# Nanobody variants against a MafI family immunity protein

The starting design was a 122-residue nanobody (VHH) that sat against a mostly helical patch of its target, a MafI family immunity protein from Pseudomonadota.

Target sequence: MQYLDEKIKEFGGLFKDRLDNDLLQDAIYYVDCNERGLAFETICDQISEYEVPITKEEYDIAISICNELKMDVNDISIKHMSDLITD

Starting design: QWQLVESGGGLVQAGGSLRLSCTASGFTFSSYPMGWYRQTAGNEREWVAAIPRNGELLYADSVKGRFTISRDNAKNTVYLQMNSLKPEDTAVYYCAAVIPLSPNSLGYELYWGQGTPVTVSS

Backbone model:
């Protein structure tokens, strides 16, 4: 759905100063290749792997996207991100 | 001057195979994700397959299991191996490089080749 595609791209955009820009550009492209799940997972896996500090609002956005994609909120990367909230 | 040149298209019977090539010149091929697209008359170009800089190869549902994308960075070439071809695969096939709009942007544009026609007869 177009709104979910835009939501995932906007989510990725929040991290352009905290994650590798080439990775984020690839994730944006994955959305346009009908791979919105892969795009979101790529962003979340990198937040988790590099232990990027995030806000509660950013985490809530991630959970919202996870629910809209019907992904498991107990996924290892998603669960780890709850420990990275610093506000 | 950047150039992408597709080749390998032609006429083939249903069930047959073709291998398309797309050779790049004038830029560092390995710096960009590459994709294959196709277009029938009167329609928009349809994404077919993508090969990112790193990570998983991507395919449209209509071609999964039949088409394989690969790249040879030393030869500045991306390939599309098309097996079990069907008449609905008839189209002009284009390769494209995924180019950042600017260093500070997450947006991109597609830089297109000239296209190579593929006809699959029943």

Residues are numbered sequentially along each chain, not by an antibody scheme. Target Y29 lay at the centre of the site, hydrogen-bonded to binder Y37 and surrounded by binder A50, V98 and Y108. On one side, CDR2 covered target Y30 and formed salt bridges through its R53 with target D22 and D26. On the other, CDR3 ran along target L24, Q25, I28 and D32.

All structures and all changes in binding described here came from computation, not experiment. Each variant was made from, and compared with, the best design up to that point, called the template.

## 1. E56L and I99V

Binder E56, in CDR2, only grazed target L38, and I99, in CDR3, had no consistent target contact. Together the substitutions were predicted to stabilize the complex, and both were carried forward. L56 lightly touched target Y30 and L38, while binder N54 gained a hydrogen bond to Y30. Leucine may suit these largely nonpolar neighbours better than glutamate, but neither substitution was tested alone.

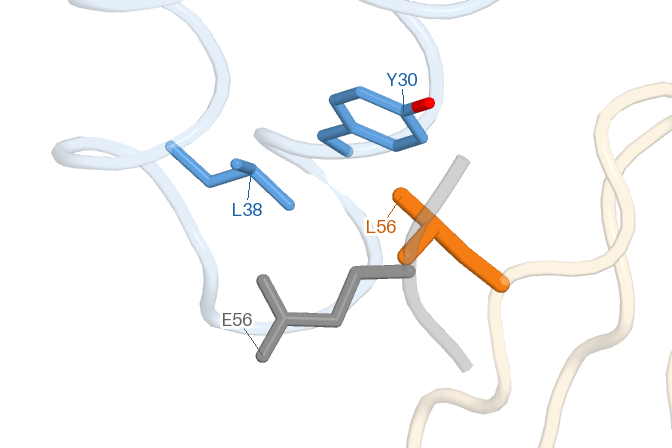
E56L beside target Y30 and L38, with the old side chain in gray, the new one in orange and target residues in blue. Dashes in these pictures mark polar contacts in a single prediction; only those that persist from model to model count as bonds in the text.

## 2. Y108R

The CDR3 residue Y108 rested against target Y29 and hydrogen-bonded to target D32. With arginine, the modelled interaction became far weaker, and the template was retained. The variant could not be placed reliably on the target. Although arginine can pair with aspartate, it probably could not replace the fit of the aromatic ring.

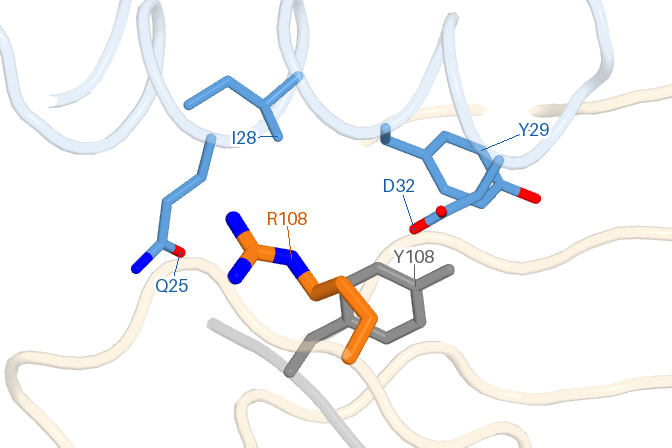
Y108R with target Q25, I28, Y29 and D32.

## 3. S105N

In CDR3, S105 hydrogen-bonded to target Q25 through its own backbone. Asparagine left predicted binding essentially unchanged and was not adopted. N105 only brushed Q25, while neighbouring binder L106 gained contact with that residue, so the loss and the gain may have offset each other.

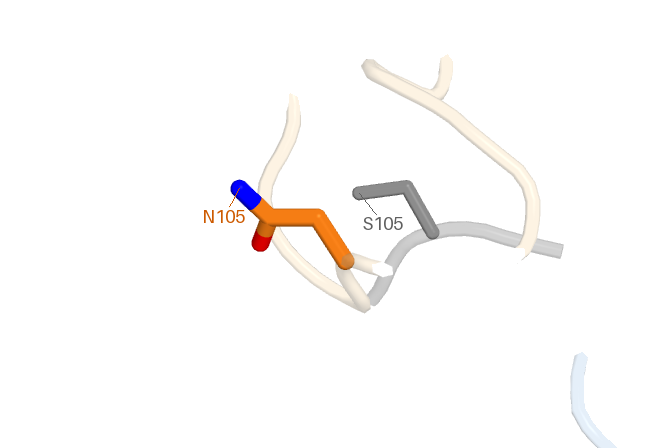
S105N, with no target residue near enough to be drawn.

## 4. P33S

Binder P33, in CDR1, lay against target Y29. The modelled interaction grew stronger with serine, and this variant became the template. S33 kept the Y29 contact, and binder L106 gained one with target N21. Removing proline's backbone constraint may have let the loops settle better, though the contacts alone offered no clear explanation.

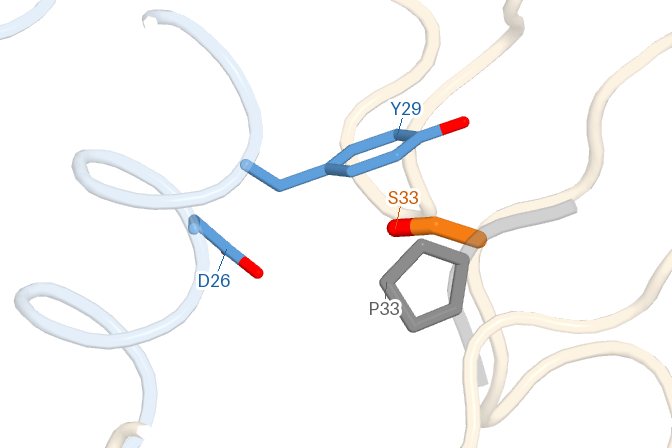
P33S near target D26 and Y29.

## 5. A50V

The methyl group of A50, in CDR2, also met target Y29. Valine was predicted to destabilize the complex severely and was discarded. V50 still reached Y29, but binder P52, N54 and L56 all lost their contacts with target Y30. The branched side chain probably needed more room than was available and pushed CDR2 away.

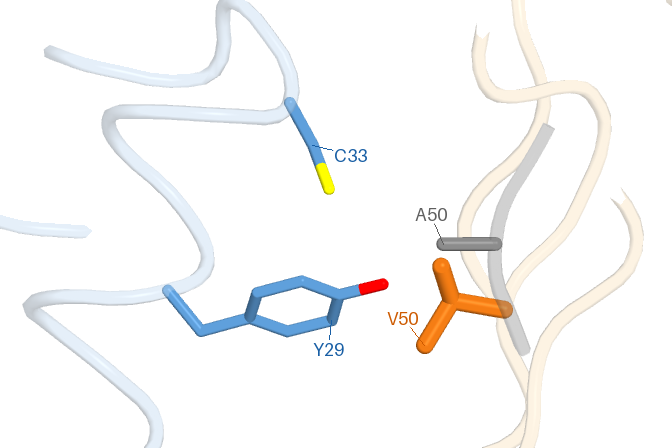
A50V alongside target Y29 and C33.

## 6. P100L and N104D

Within CDR3, P100 leaned on target Q25, and N104 skimmed target K16 and N21. The pair weakened the modelled interaction, so neither was kept. L100 still met Q25, while D104 only grazed K16, forming no salt bridge. Binder L101 gained a backbone hydrogen bond to Q25, and binder L106 reached K16. Losing proline's rigidity may have outweighed these gains, but the two substitutions' effects could not be separated.

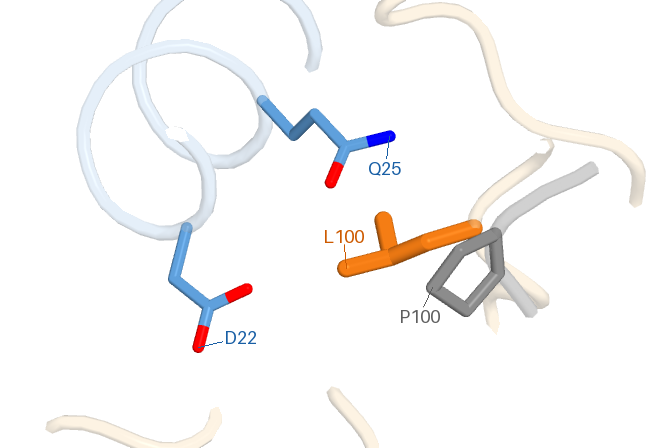
P100L with target D22 and Q25.

## 7. N54R

Binder N54, in CDR2, formed a hydrogen bond with target Y30. Arginine was predicted to destabilize the complex, and the template stood. R54 made a salt bridge with target D26 instead, while binder R53 lost its hydrogen bond to the target D22 backbone and binder L56 left Y30. A second arginine beside R53 seemingly disturbed more than its new charge pair repaid.

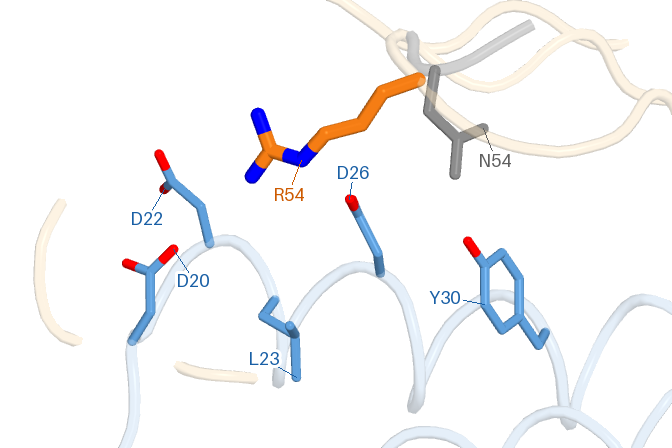
N54R among target residues including D22, D26 and Y30.

## 8. L106I

L106, in CDR3, nestled against target N21, L24 and I28. The modelled interaction was about as strong with isoleucine, so leucine stayed. I106 retained L24 and I28 but not N21, suggesting that nonpolar contact mattered more here than the exact branching of the side chain.

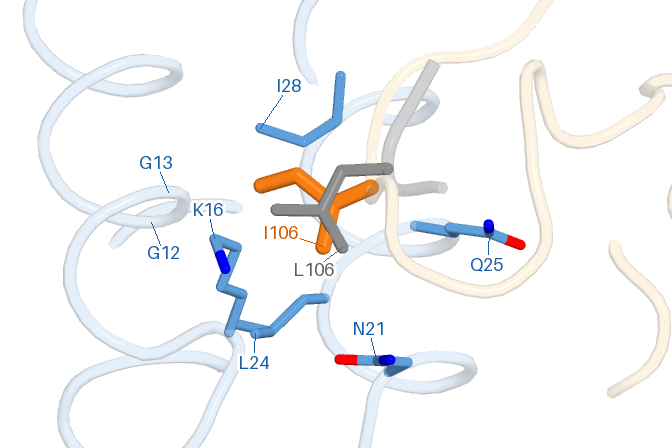
L106I and nearby target residues, including N21, L24 and I28.

## 9. L58K and V98I

Binder L58, in CDR2, spanned target Y30, C33 and E35, while V98, in CDR3, touched target Y29. A large predicted destabilization followed, and both substitutions were dropped. No dependable binding arrangement emerged. Lysine might have paired with E35, but it put a charge on a partly nonpolar surface, and isoleucine added bulk beside Y29. Either or both could have been responsible.

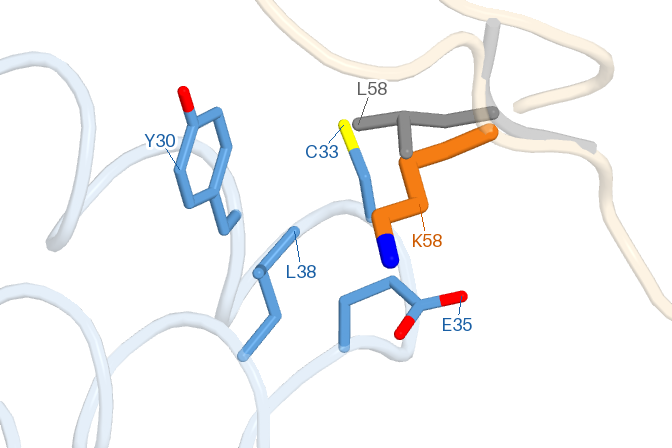
L58K, with the variant laid onto the template's pose, near target Y30, C33, E35 and L38.

## 10. P100N

Binder P100, which contacted target Q25, was now replaced alone. The modelled interaction became weaker, and proline was retained. N100 kept that contact and hydrogen-bonded to target D22 and Q25. Binder P103 and L106 also gained contacts, but binder R53 lost its hydrogen bond to the D22 backbone. Exposed hydrogen bonds compete with water, so they may have been worth less than proline's hold on the loop's shape.

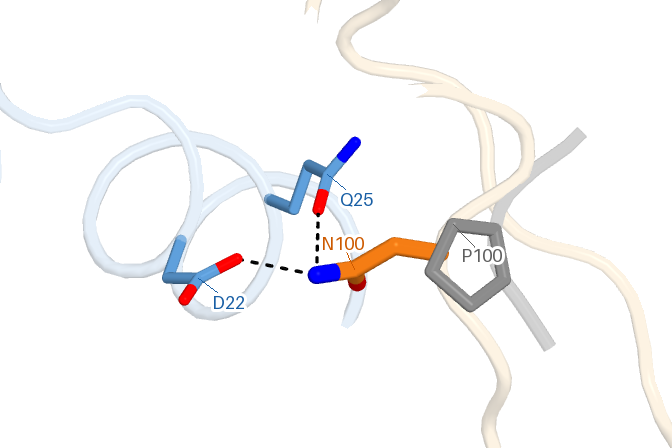
P100N beside target D22 and Q25.

## 11. L106D

The template's L106 lay against target N21, L24 and I28. Aspartate was predicted to make the complex less stable and was not carried forward. D106 contacted target G13 instead, and binder N104 gained a hydrogen bond to N21. Given that isoleucine was tolerated, the likely cost was a short, charged side chain giving up the nonpolar patch.

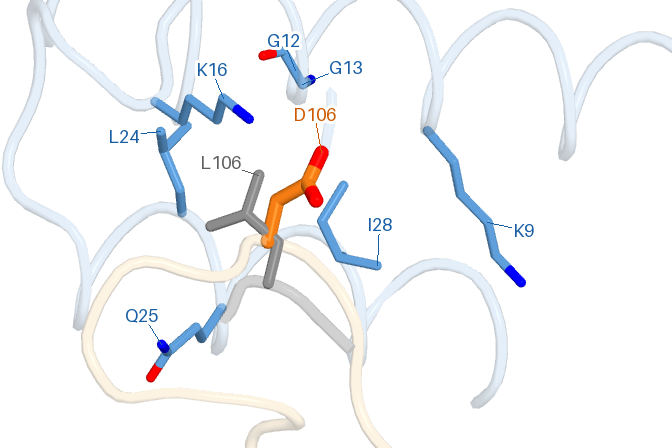
L106D with target residues including G13, L24 and I28.

## 12. L56K

Binder L56 sat against target Y30. Lysine weakened the modelled interaction, leaving the template unchanged. K56 made only glancing contact with target L38, and hydrogen bonds were lost from binder N54 to Y30 and from binder R53 to the target D22 backbone. Leucine probably helped seat CDR2 in a way that a charged side chain did not.

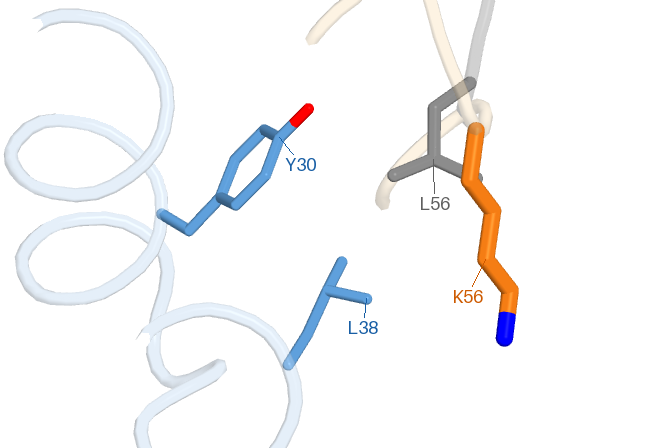
L56K near target Y30 and L38.

## 13. Y108G

Binder Y108 touched target Y29 and D32 and hydrogen-bonded to the latter. Glycine was predicted to destabilize the complex greatly and was rejected. The variant's position on the target was uncertain. Removing the side chain presumably sacrificed both the packing and the hydrogen bond, and may also have loosened CDR3.

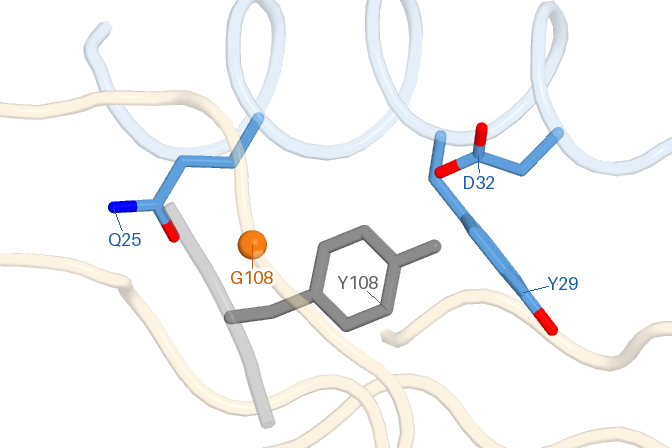
Y108G with target Q25, Y29 and D32.

## 14. S33L and Y108I

Binder S33 and Y108 both bordered target Y29, with Y108 also bonded to target D32. The modelled interaction was much weaker, and neither substitution was retained. There was no trustworthy pose from which to read contacts. Isoleucine lacks tyrosine's ring and hydroxyl, which could have been enough, although crowding by L33 could not be excluded.

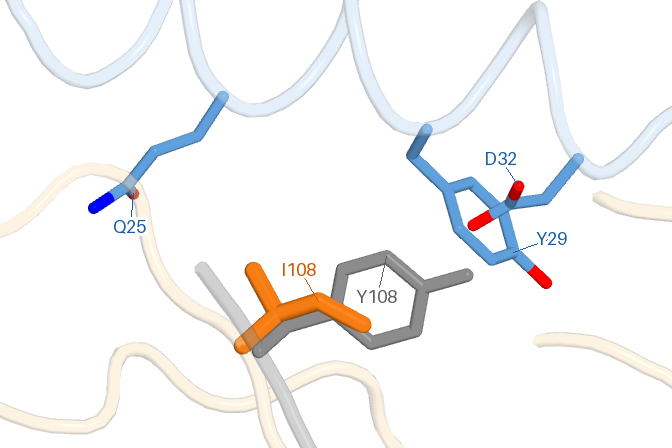
Y108I beside target Q25, Y29 and D32.

## 15. Y108K

Lysine replaced binder Y108, whose side chain engaged target Y29 and D32. Predicted stability fell sharply, so tyrosine stayed. No reliable placement was found for this variant. A flexible, positively charged chain was apparently a poor substitute for a flat ring, even near an acidic residue.

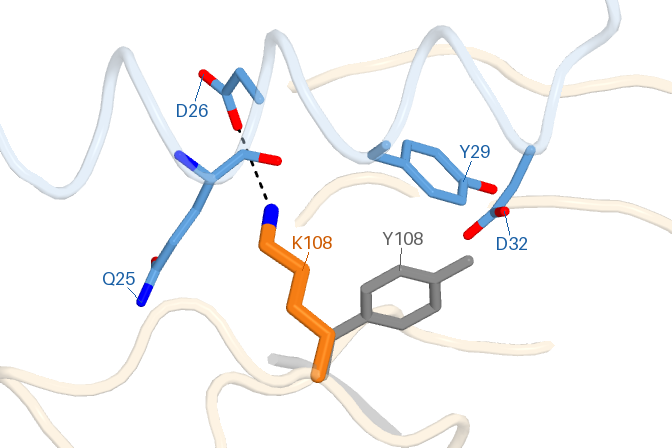
Y108K among target Q25, D26, Y29 and D32.

## 16. Y108R

Arginine was tried again, now in the template carrying S33, where Y108 contacted target Y29 and D32. Once more the modelled interaction became far weaker, and the template was kept. The pose again remained unresolved, suggesting that the CDR1 substitution had not eased the dependence on tyrosine.

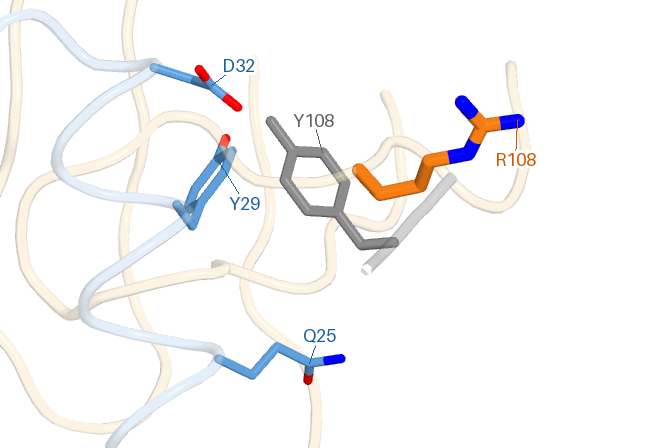
Y108R, with the variant laid onto the template's pose, near target Q25, Y29 and D32.

## 17. P52I

In CDR2, P52 contacted only target Y30. Isoleucine was predicted to stabilize the complex substantially and was carried forward. I52 reached across target D26, Y29 and Y30, while binder R53 added close contact with D26 and binder L106 with target K16. The larger nonpolar side chain probably filled space along the helix that proline had left open.

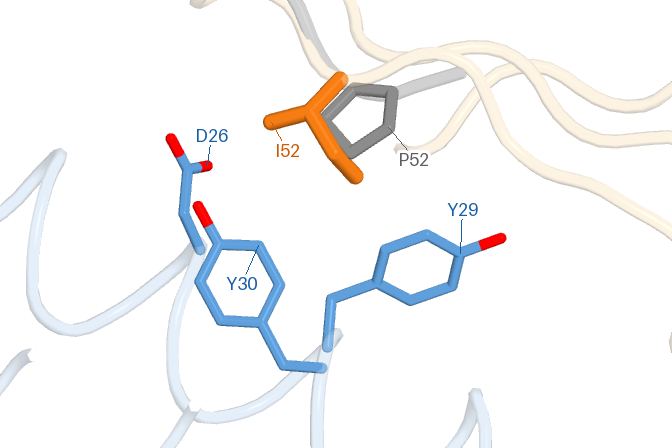
P52I with target D26, Y29 and Y30.

## 18. V98L

Binder V98 lay against target Y29. With leucine the modelled interaction got weaker, and valine was retained. L98 still touched Y29, and binder L106 gained contacts with target Q25 and I28, but binder Y108 no longer nestled against target D32. The longer side chain may have nudged that tyrosine out of its preferred position.

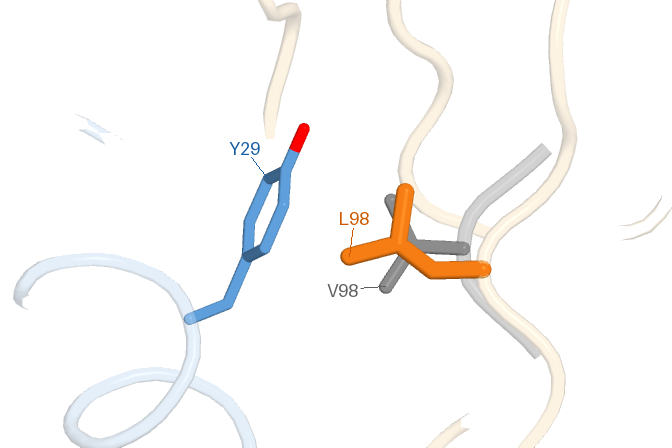
V98L beside target Y29.

## The final design and what the target favors

The best design was variant 17, which combined P33S, P52I, E56L and I99V. Its modelled interaction was far stronger than that of the starting design, and its interface was predicted with confidence.

Final design: QWQLVESGGGLVQAGGSLRLSCTASGFTFSSYSMGWYRQTAGNEREWVAAIIRNGLLLYADSVKGRFTISRDNAKNTVYLQMNSLKPEDTAVYYCAAVVPLSPNSLGYELYWGQGTPVTVSS

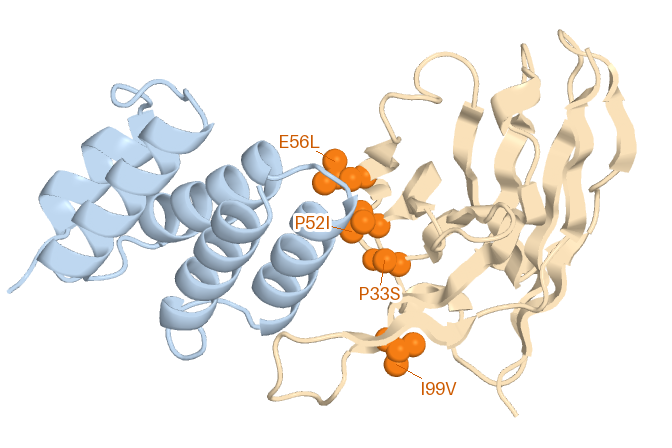
The whole final complex, with the target in pale blue, the binder in pale orange and side chains that differ from the start as orange spheres.

The predictions favored a close fit around target Y29 and Y30. Binder Y108 supplied a ring against Y29 and a hydrogen bond to target D32, and every variant lacking it was predicted to bind far more weakly. Nearby, the preferred binder residues were serine at 33, alanine at 50 and valine at 98. Extra bulk was disfavored at 50 and 98, whereas position 52 benefited from the larger isoleucine. Framework Y37 and W47 contacted target Y29 and C33, respectively, but were never varied.

Around target Y30, the models favored a neutral hydrogen-bonding asparagine at binder 54 and leucine at 56. Binder L58 also covered this surface, although it was only changed as part of a pair. Binder R53, also never varied, paired with target D22 and D26. Along CDR3, the predictions favored proline at 100 and a nonpolar side chain, leucine or isoleucine, at 106.

The substitutions to avoid, by these predictions, were those that crowded target Y29, removed binder Y108 or P100, or introduced a charge at binder 54, 56 or 106. New hydrogen bonds and salt bridges were not enough by themselves to improve predicted binding.